# Minibinder design against a bacterial cyclophilin TM1367-like domain-containing protein

Target sequence: MKRKVKIEGESFYLEFEVEFFDNPTAKKILEKLPIESIVNLWGEEIYFDTGITCPSFNSTLDVEIKDFAYWPQGKCLCIFFGPTPLSNTQKPVPASEVVIVGKVNIESFGLKKVKSGYKIKIE

Starting binder sequence: QEERERERMRKLLSQYSKEQLDEIFRQFLEEYKEAGGKYSDAMRRRIRFHYDLLQEDYGEDEEFKDLLEEMEEVLQ

Modelled complex:
């Protein structure tokens, strides 16, 4: 299931796709679309509050660039596009275990100008 | 299941020196402060999660006392 992601900020607009996987967490998120929120950054991770409680089975610390994930304790969706403050390499290391719910189709360079406070929408 | 998740996270953090953890989490606090005193709920929940983990392992550690106090101030 593909959906659009839009990020808007001061003189900034970006649109790309997310491909949702077929798992209970992804299904719950799809049921709650559209989602609108505010970008937070943590290194090269975008995360944003959804207020949505989702199943958290099969959580992991093993994430890759372009992973789209759900963080249960924060009720956040996350986009990993490079190293985080916990990374020793270019591989992202999440702040906590997440459930991988999909992949984004945008290259990491495209996300490097995204800033905290920008608006994000998934529809 | 949450307890196993916290244990895995604690094991990952144990791979870093105390000095590395202090530096990593102080950078997070600095980014939080740069948000201008209005904090997103997501930022606050992320700080709470790490505070709880650090408090369990380092709550009596003098090297983390200042860091943990700064986290407490943000969480109030």
């Amino acid at each position: 299931m593909k959906r659009k992601v839009k990020i808007e900020g001061e003189s900034f607009y970006l649109e790309f796709e997310v491909e949702f996987f077929d798992n209970p967490t992804a299904k719950k998120i799809l049921e709650k679309l559209p989602i609108e929120s505010i970008v937070n950054l943590w290194g090269e991770e975008i995360y944003f509050d959804t207020g949505i409680t989702c199943p958290s089975f099969n959580s992991t610390l093993d994430v890759e660039i372009k992973d789209f994930a759900y963080w249960p304790q924060g009720k956040c969706l996350c986009i990993f596009f490079g190293p985080t403050p916990l990374s020793n390499t270019q591989k992202p290391v999440p702040a906590s275990e997440v459930v991988i719910v999909g992949k984004v189709n945008i290259e990491s360079f495209g996300l490097k100008k995204v800033k905290s406070g920008y608006k994000i929408k998934i529809e | 299941q949450e307890e196993r998740e916290r244990e895995r996270m604690r094991k990952l953090l144990s791979q870093y020196s105390k000095e590395q953890l202090d530096e990593i989490f102080r950078q997070f606090l600095e980014e939080y402060k740069e948000a201008g005193g209005k904090y997103s709920d997501a930022m606050r929940r992320r700080i709470r999660f790490h505070y709880d983990l650090l408090q369990e392992d380092y709550g009596e550690d003098e090297e983390f006392k200042d860091l943990l106090e700064e986290m407490e101030e943000v969480l109030q």

All structures and binding effects described here are inferred by computation, not observed in experiments.

## Trial 1: E2V+L13K+I24L+F49Y

In the starting binder, which is the first reference, E2 has no lasting target contact and L13 only grazes target L86. I24 rests against target P85 and L86, and F49 against target Q73 and S96.

The combination is predicted to weaken binding and is discarded. The variant cannot be placed reliably on the target, so its contacts are unknown and no single substitution can be blamed.

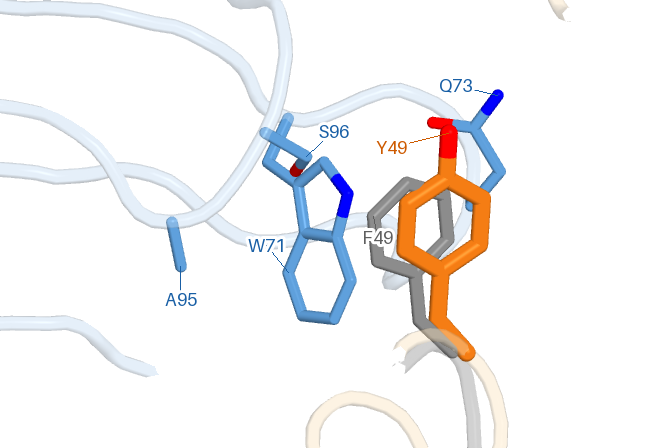
F49Y near target W71, Q73, A95 and S96, with the old side chain gray, the new one orange and target residues blue. Dashes in these pictures mark polar contacts in a single prediction; the text counts only contacts that most of the models share.

## Trial 2: E5N

Binder E5, in helix 1, hydrogen-bonds to target Q73 and lies against target E97, bringing two negative charges close together.

The substitution is predicted to be beneficial and becomes the reference. N5 still touches E97 but hydrogen-bonds to target S59 instead of Q73. A neutral amide probably suits this spot because it can form hydrogen bonds without repelling E97.

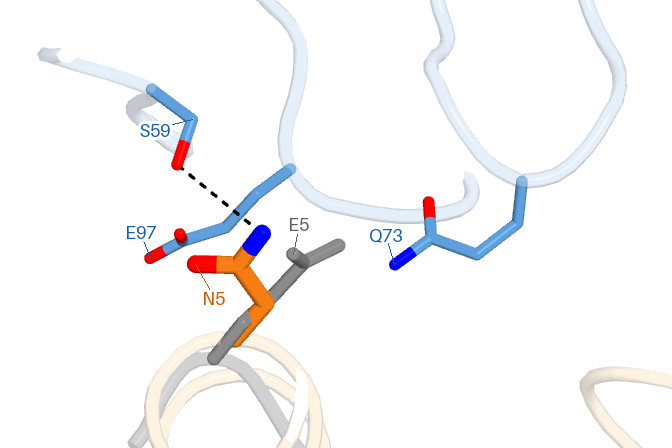
E5N with target S59, Q73 and E97.

## Trial 3: E31D+R45K

Binder E31, in helix 2, brushes target L41. R45, in helix 3, forms a salt bridge with target D49 and sits against target G74, hydrogen-bonding to its backbone.

Together they are predicted to strengthen binding, and both are carried forward. K45 preserves the arginine's interactions and adds contact with target W71, while D31 has no persistent partner. The slimmer lysine may fit better, though its effect is not isolated. The gain comes despite binder D41 now lying near the like-charged target D49.

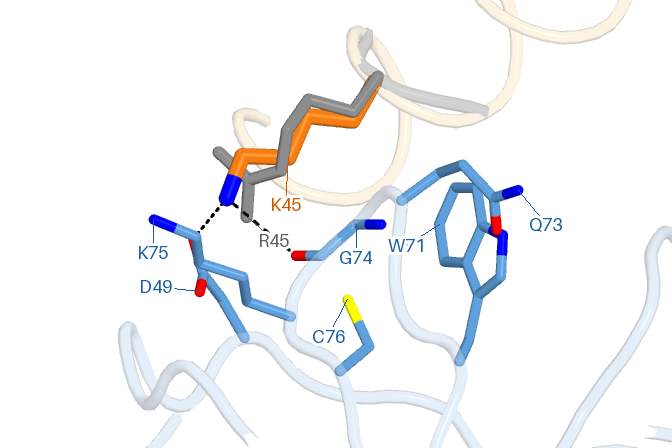
R45K with target D49, W71, Q73, G74, K75 and C76.

## Trial 4: N5A+M9L+Y16L+R46M

Binder N5 contacts target S59 and E97, M9 lies against target L61, A95 and S96, and Y16 touches target L86 and hydrogen-bonds to its backbone. R46 pairs with target E45 while leaning on target Y47, W71 and A95.

The set is predicted to be strongly deleterious, and the reference stands. No trustworthy binding arrangement emerges. The new side chains cannot make the old hydrogen bonds or salt bridge, a plausible cause, but the individual costs are unknown.

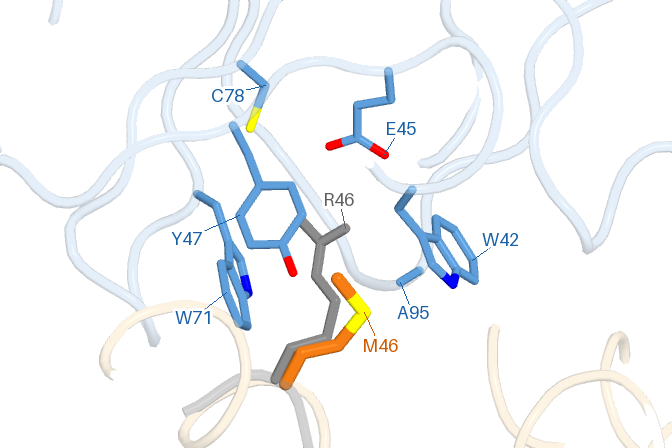
R46M with target W42, E45, Y47, W71, C78 and A95.

## Trial 5: F28L+A42P

Binder F28, in helix 2, rests on target W42. A42, near the start of helix 3, touches target Y47.

Binding is predicted to strengthen, making this pair the new reference. P42 nestles against target N40, Y47, D49 and C76, whereas L28 only skims target W42 and Y47. Binder I24 picks up contact with target L86; Q1 loses a hydrogen bond to the target S56 backbone, and K45 leaves W71. Proline is often tolerated in a helix's first turn, and its broader contact may explain the gain, although F28L could contribute.

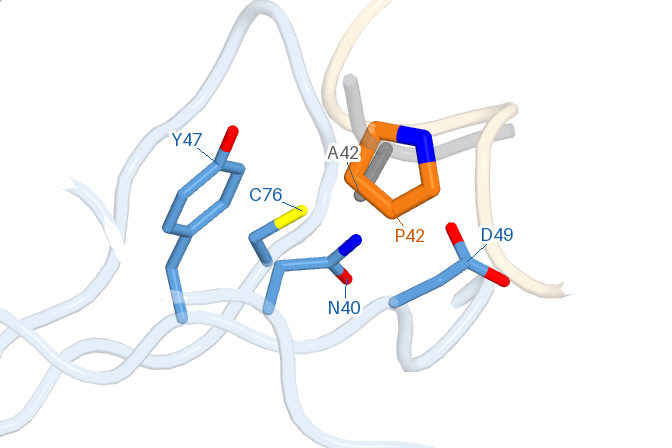
A42P with target N40, Y47, D49 and C76.

## Trial 6: L12M

Binder L12, in helix 1, sits against the hydrophobic target residues L61 and V93.

The substitution is predicted to be neutral and is not kept. M12 touches the same residues, suggesting that a longer, more flexible nonpolar chain finds nothing extra here.

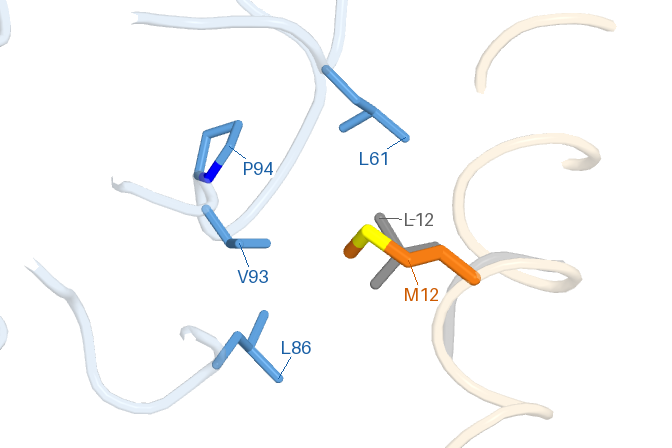
L12M with target L61, L86, V93 and P94.

## Trial 7: Y16H

Binder Y16, in the loop after helix 1, lies against target L86 and hydrogen-bonds to its backbone.

Histidine is predicted to strengthen binding and joins the reference. Its smaller ring keeps both interactions, while elsewhere binder R8 stops resting against target E97. These contacts do not explain the improvement.

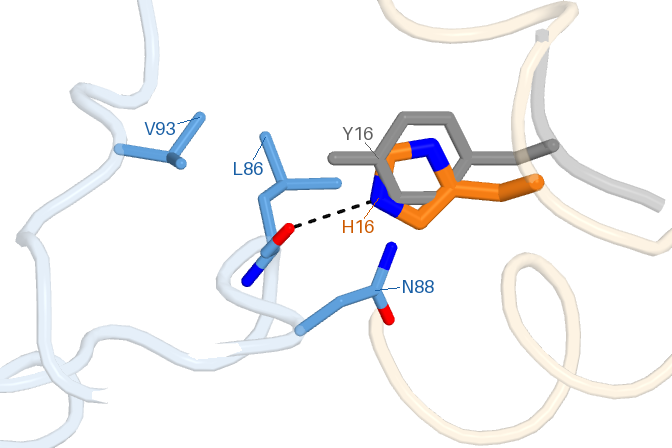
Y16H with target L86, N88 and V93.

## Trial 8: M9I+H50N

Binder M9 contacts target L61 and A95. H50, in helix 3, also touches A95 and hydrogen-bonds to its backbone.

This pair is predicted to be deleterious and is dropped. I9 contacts L61 and target S96 instead of A95, and N50 barely reaches A95. The shorter asparagine may be unable to make the backbone hydrogen bond, though this trial alone cannot separate the substitutions.

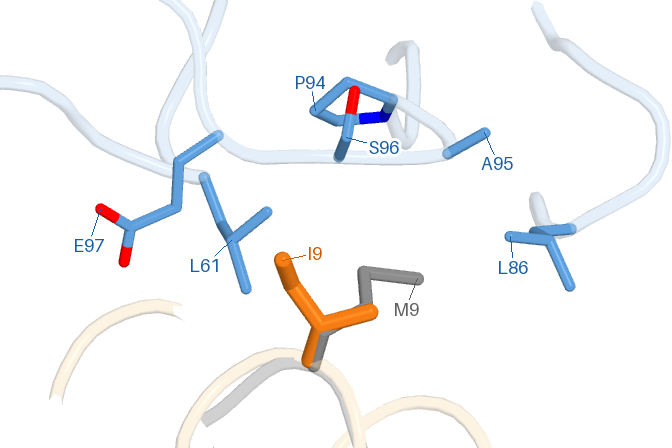
M9I with target L61, L86, P94, A95, S96 and E97.

## Trial 9: L13F

In the current reference, binder L13 in helix 1 leans against target L86.

Phenylalanine is predicted to weaken binding, so leucine stays. F13 makes no consistent target contact. Binder M9 gains contact with target S96, but N5 loses its hydrogen bond to target S59. Hydrophobicity alone seems insufficient; leucine's size and shape probably fit better beside L86.

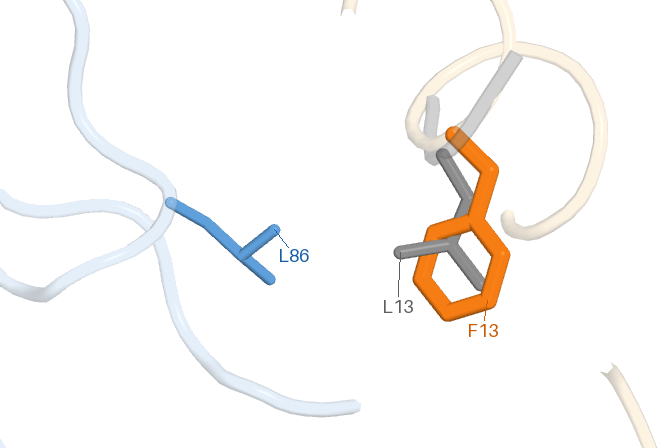
L13F with target L86.

## Trial 10: M9V+I24F

Binder M9 rests on target L61 and A95, and I24, in helix 2, on target P85 and L86.

A large weakening of binding is predicted, and neither substitution is retained. V9 touches L86 instead of the methionine's partners, and F24 keeps only P85. Binder N5 loses hydrogen bonds to target S59 and E97, and Y39 loses contact with target I38. Shrinking one side chain while enlarging another may reseat the binder, but their shares of the loss are unresolved.

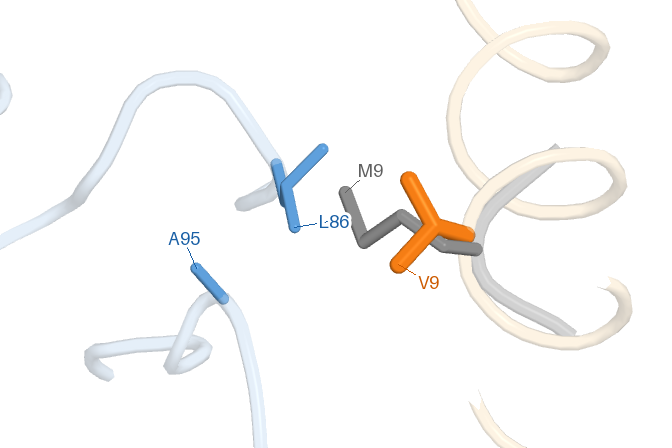
M9V with target L86 and A95, showing the old binder overlaid on the new pose.

## Trial 11: L13R

Binder L13 makes a nonpolar contact with target L86.

Arginine is predicted to be deleterious, leaving the reference unchanged. R13 finds no stable partner, and again binder M9 gains target S96 while N5 loses its bond to target S59. Aromatic and charged replacements behave alike, which points to a preference for a compact aliphatic side chain. L13K may likewise have contributed in trial 1.

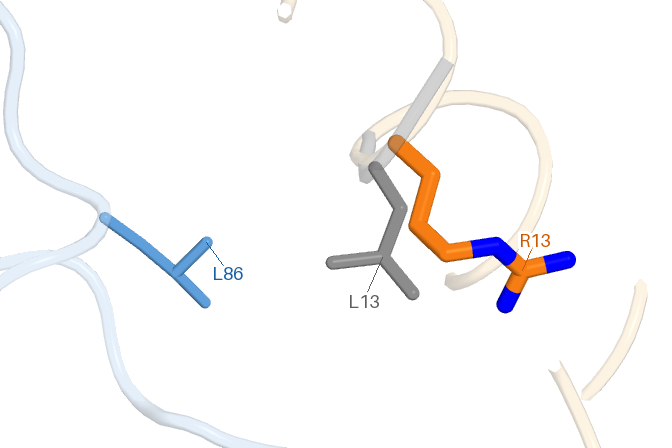
L13R with target L86.

## Trial 12: R8N+L12V+L29V+M43I

Binder R8 forms a salt bridge with target E97, and L12 touches target V93. L29 has no regular target contact, while M43 grazes target N40, Y47 and S116.

The combination is predicted to be beneficial, and all four substitutions enter the reference. N8 hydrogen-bonds to E97, V12 lightly touches target L61, L86 and V93, V29 remains out of contact, and I43 skims N40 and Y47.

Binder R4 takes over the salt bridge to E97. N5 trades its earlier hydrogen bonds to target S59 and E97 for one to the E97 backbone. Binder Y39 gains contact with target N40, and I24 loses target L86. The rearrangement around E97 may help, but no substitution can be credited individually.

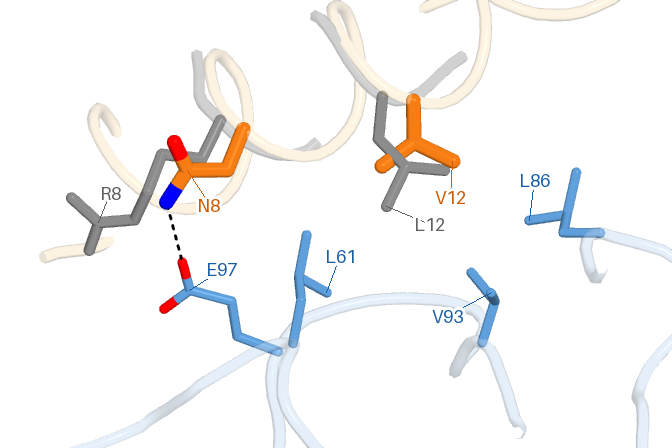
L12V and R8N with target L61, L86, V93 and E97.

## Trial 13: E7R+Q15K+D22A+F64L

Binder Q15 just brushes target N88. E7, D22 and F64 have no sustained contact with the target.

The predicted effect is neutral, and the set is not adopted. K15 also brushes N88, the other new residues stay clear, and binder M9 adds contact with target S96. These positions are probably too peripheral to matter much.

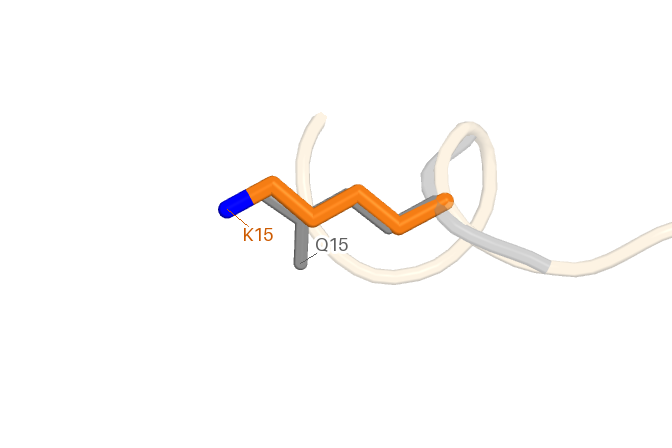
Q15K, with no target residue near enough to be drawn.

## Trial 14: Q15K

Binder Q15, at the end of helix 1, has only its glancing contact with target N88.

On its own, the substitution is also predicted to be neutral, so Q15 remains. K15 keeps that faint contact, and binder M9 again reaches target S96. The added charge appears to have no partner to exploit.

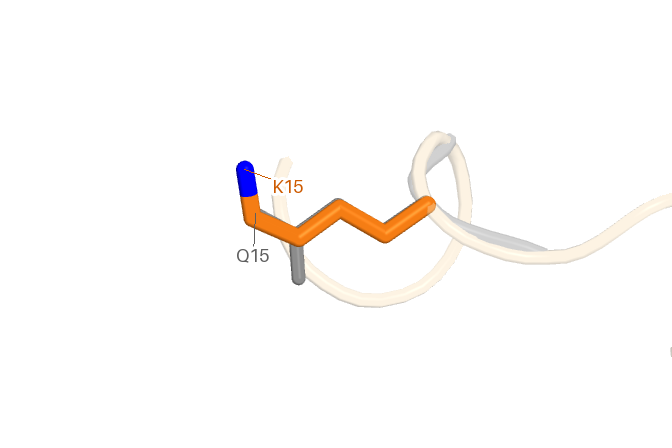
Q15K, with no target residue within drawing range.

## Trial 15: N8S+K38D+Y39K+P42M

Binder N8 hydrogen-bonds to target E97. In the loop before helix 3, K38 grazes target I38, and Y39 spreads across target I38, N40, S116 and G117, with a backbone hydrogen bond to N40. P42 contacts target N40, Y47, D49 and C76.

These substitutions are predicted to weaken binding greatly and are discarded. S8 keeps the E97 bond and touches target L61, but D38 loses contact and K39 merely rests against N40. M42 exchanges N40 for target F48. Binder M9 gains target L86, L13 loses it, and R46 loses target W42. Removing the broad tyrosine ring and the rigid proline is a plausible cause, though neither change is tested alone.

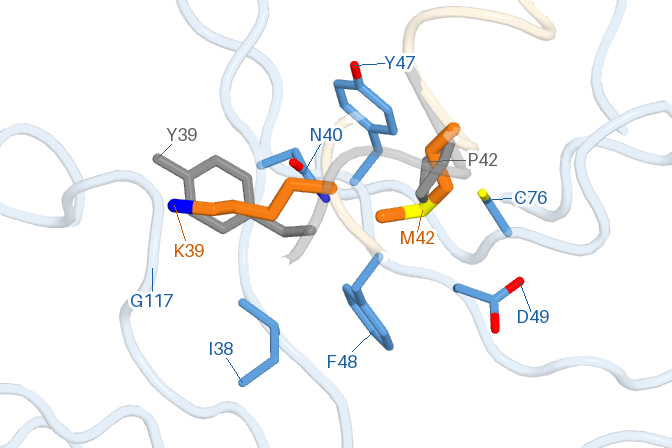
P42M and Y39K with target I38, N40, Y47, F48, D49, C76 and G117.

## Trial 16: M9I+D41G

Binder M9 lies on target L61 and A95, while D41, in helix 3, sits near the similarly charged target D49.

Binding is predicted to be essentially unchanged, and the reference is retained. I9 keeps both partners and adds target S96; binder N8 gains target L61, and V12 settles against target L86. G41 makes no contact. The repulsion may be minor, or glycine's flexibility may offset its removal.

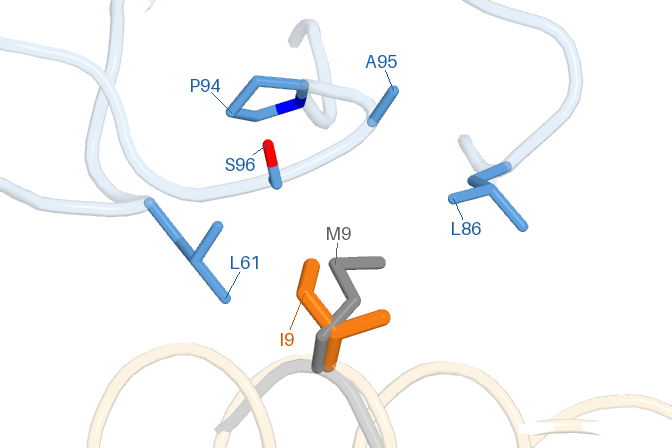
M9I with target L61, L86, P94, A95 and S96.

## Trial 17: M9I

The methionine at binder position 9 contacts target L61 and A95.

Isoleucine alone is predicted to be neutral and is not carried forward. I9 touches target L61, A95 and S96. Binder N8 and V12 gain target L61 and L86, respectively, while L13 loses L86, so the contacts seem redistributed rather than improved. This points to H50N as the likelier liability in trial 8, although the reference differed then.

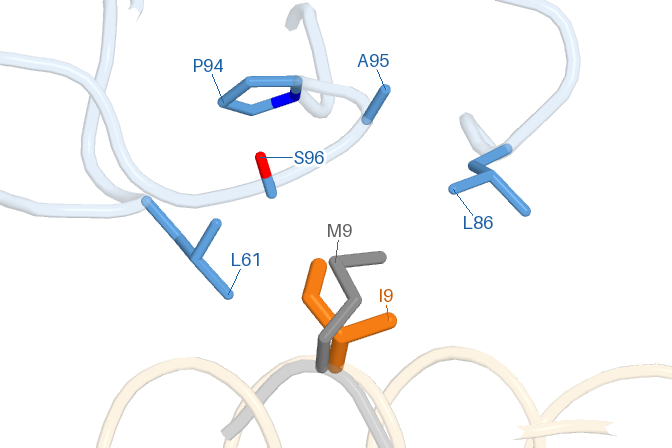
M9I beside target L61, L86, P94, A95 and S96.

## Trial 18: M9I+Q15K

Binder M9 rests against target L61 and A95, and Q15 skims target N88.

The pair is predicted to be neutral, so the reference holds. I9 contacts L61 and target S96, and K15 still skims N88. Binder N8 gains L61, and V12 sits more firmly against target L86 and V93. As with each substitution alone, the shifts seem too minor to matter.

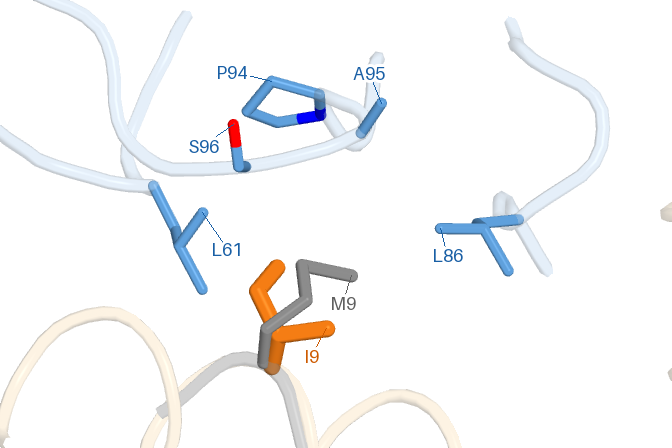
M9I among target L61, L86, P94, A95 and S96.

## The best design

The best design comes from trial 12 and carries E5N+R8N+L12V+Y16H+F28L+L29V+E31D+A42P+M43I+R45K. It is predicted to bind far better than the starting design, with a confidently modelled interface.

Final binder sequence: QEERNRENMRKVLSQHSKEQLDEIFRQLVEDYKEAGGKYSDPIRKRIRFHYDLLQEDYGEDEEFKDLLEEMEEVLQ

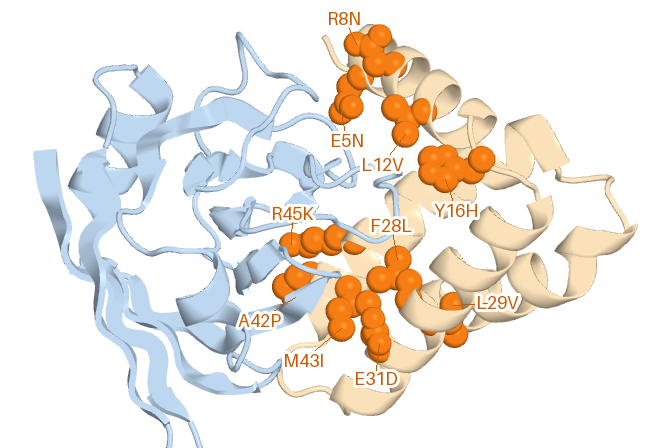
The final complex, with the target pale blue, the binder pale orange and side chains that differ from the start shown as orange spheres.

## What the predictions favor

Around target E97, the predictions favor positive or neutral hydrogen-bonding partners, here binder R4, N5 and N8, and disfavor glutamate at position 5.

Target L61, P85, L86 and A95 call for well-fitted nonpolar side chains: methionine or isoleucine at binder position 9, leucine at 13 and isoleucine at 24. Histidine is preferred to tyrosine at 16, where it hydrogen-bonds to the target L86 backbone.

Around target N40 and Y47, the favored design presents the aromatic Y39 and compact P42. In helix 3, R46 combines a salt bridge to target E45 with contact against target W42, Y47 and W71. K45 touches target G74, F49 touches target S96, and H50 hydrogen-bonds to the target A95 backbone. Support for these positions, and for I24, comes from contacts and combined substitutions, so their individual importance is less certain.

The predictions argue against phenylalanine or arginine at binder position 13, against M9V+I24F, and against replacing several hydrogen-bonding or broadly contacting residues at once. The substitutions tried at peripheral positions 7, 15, 22 and 64 offer no predicted gain.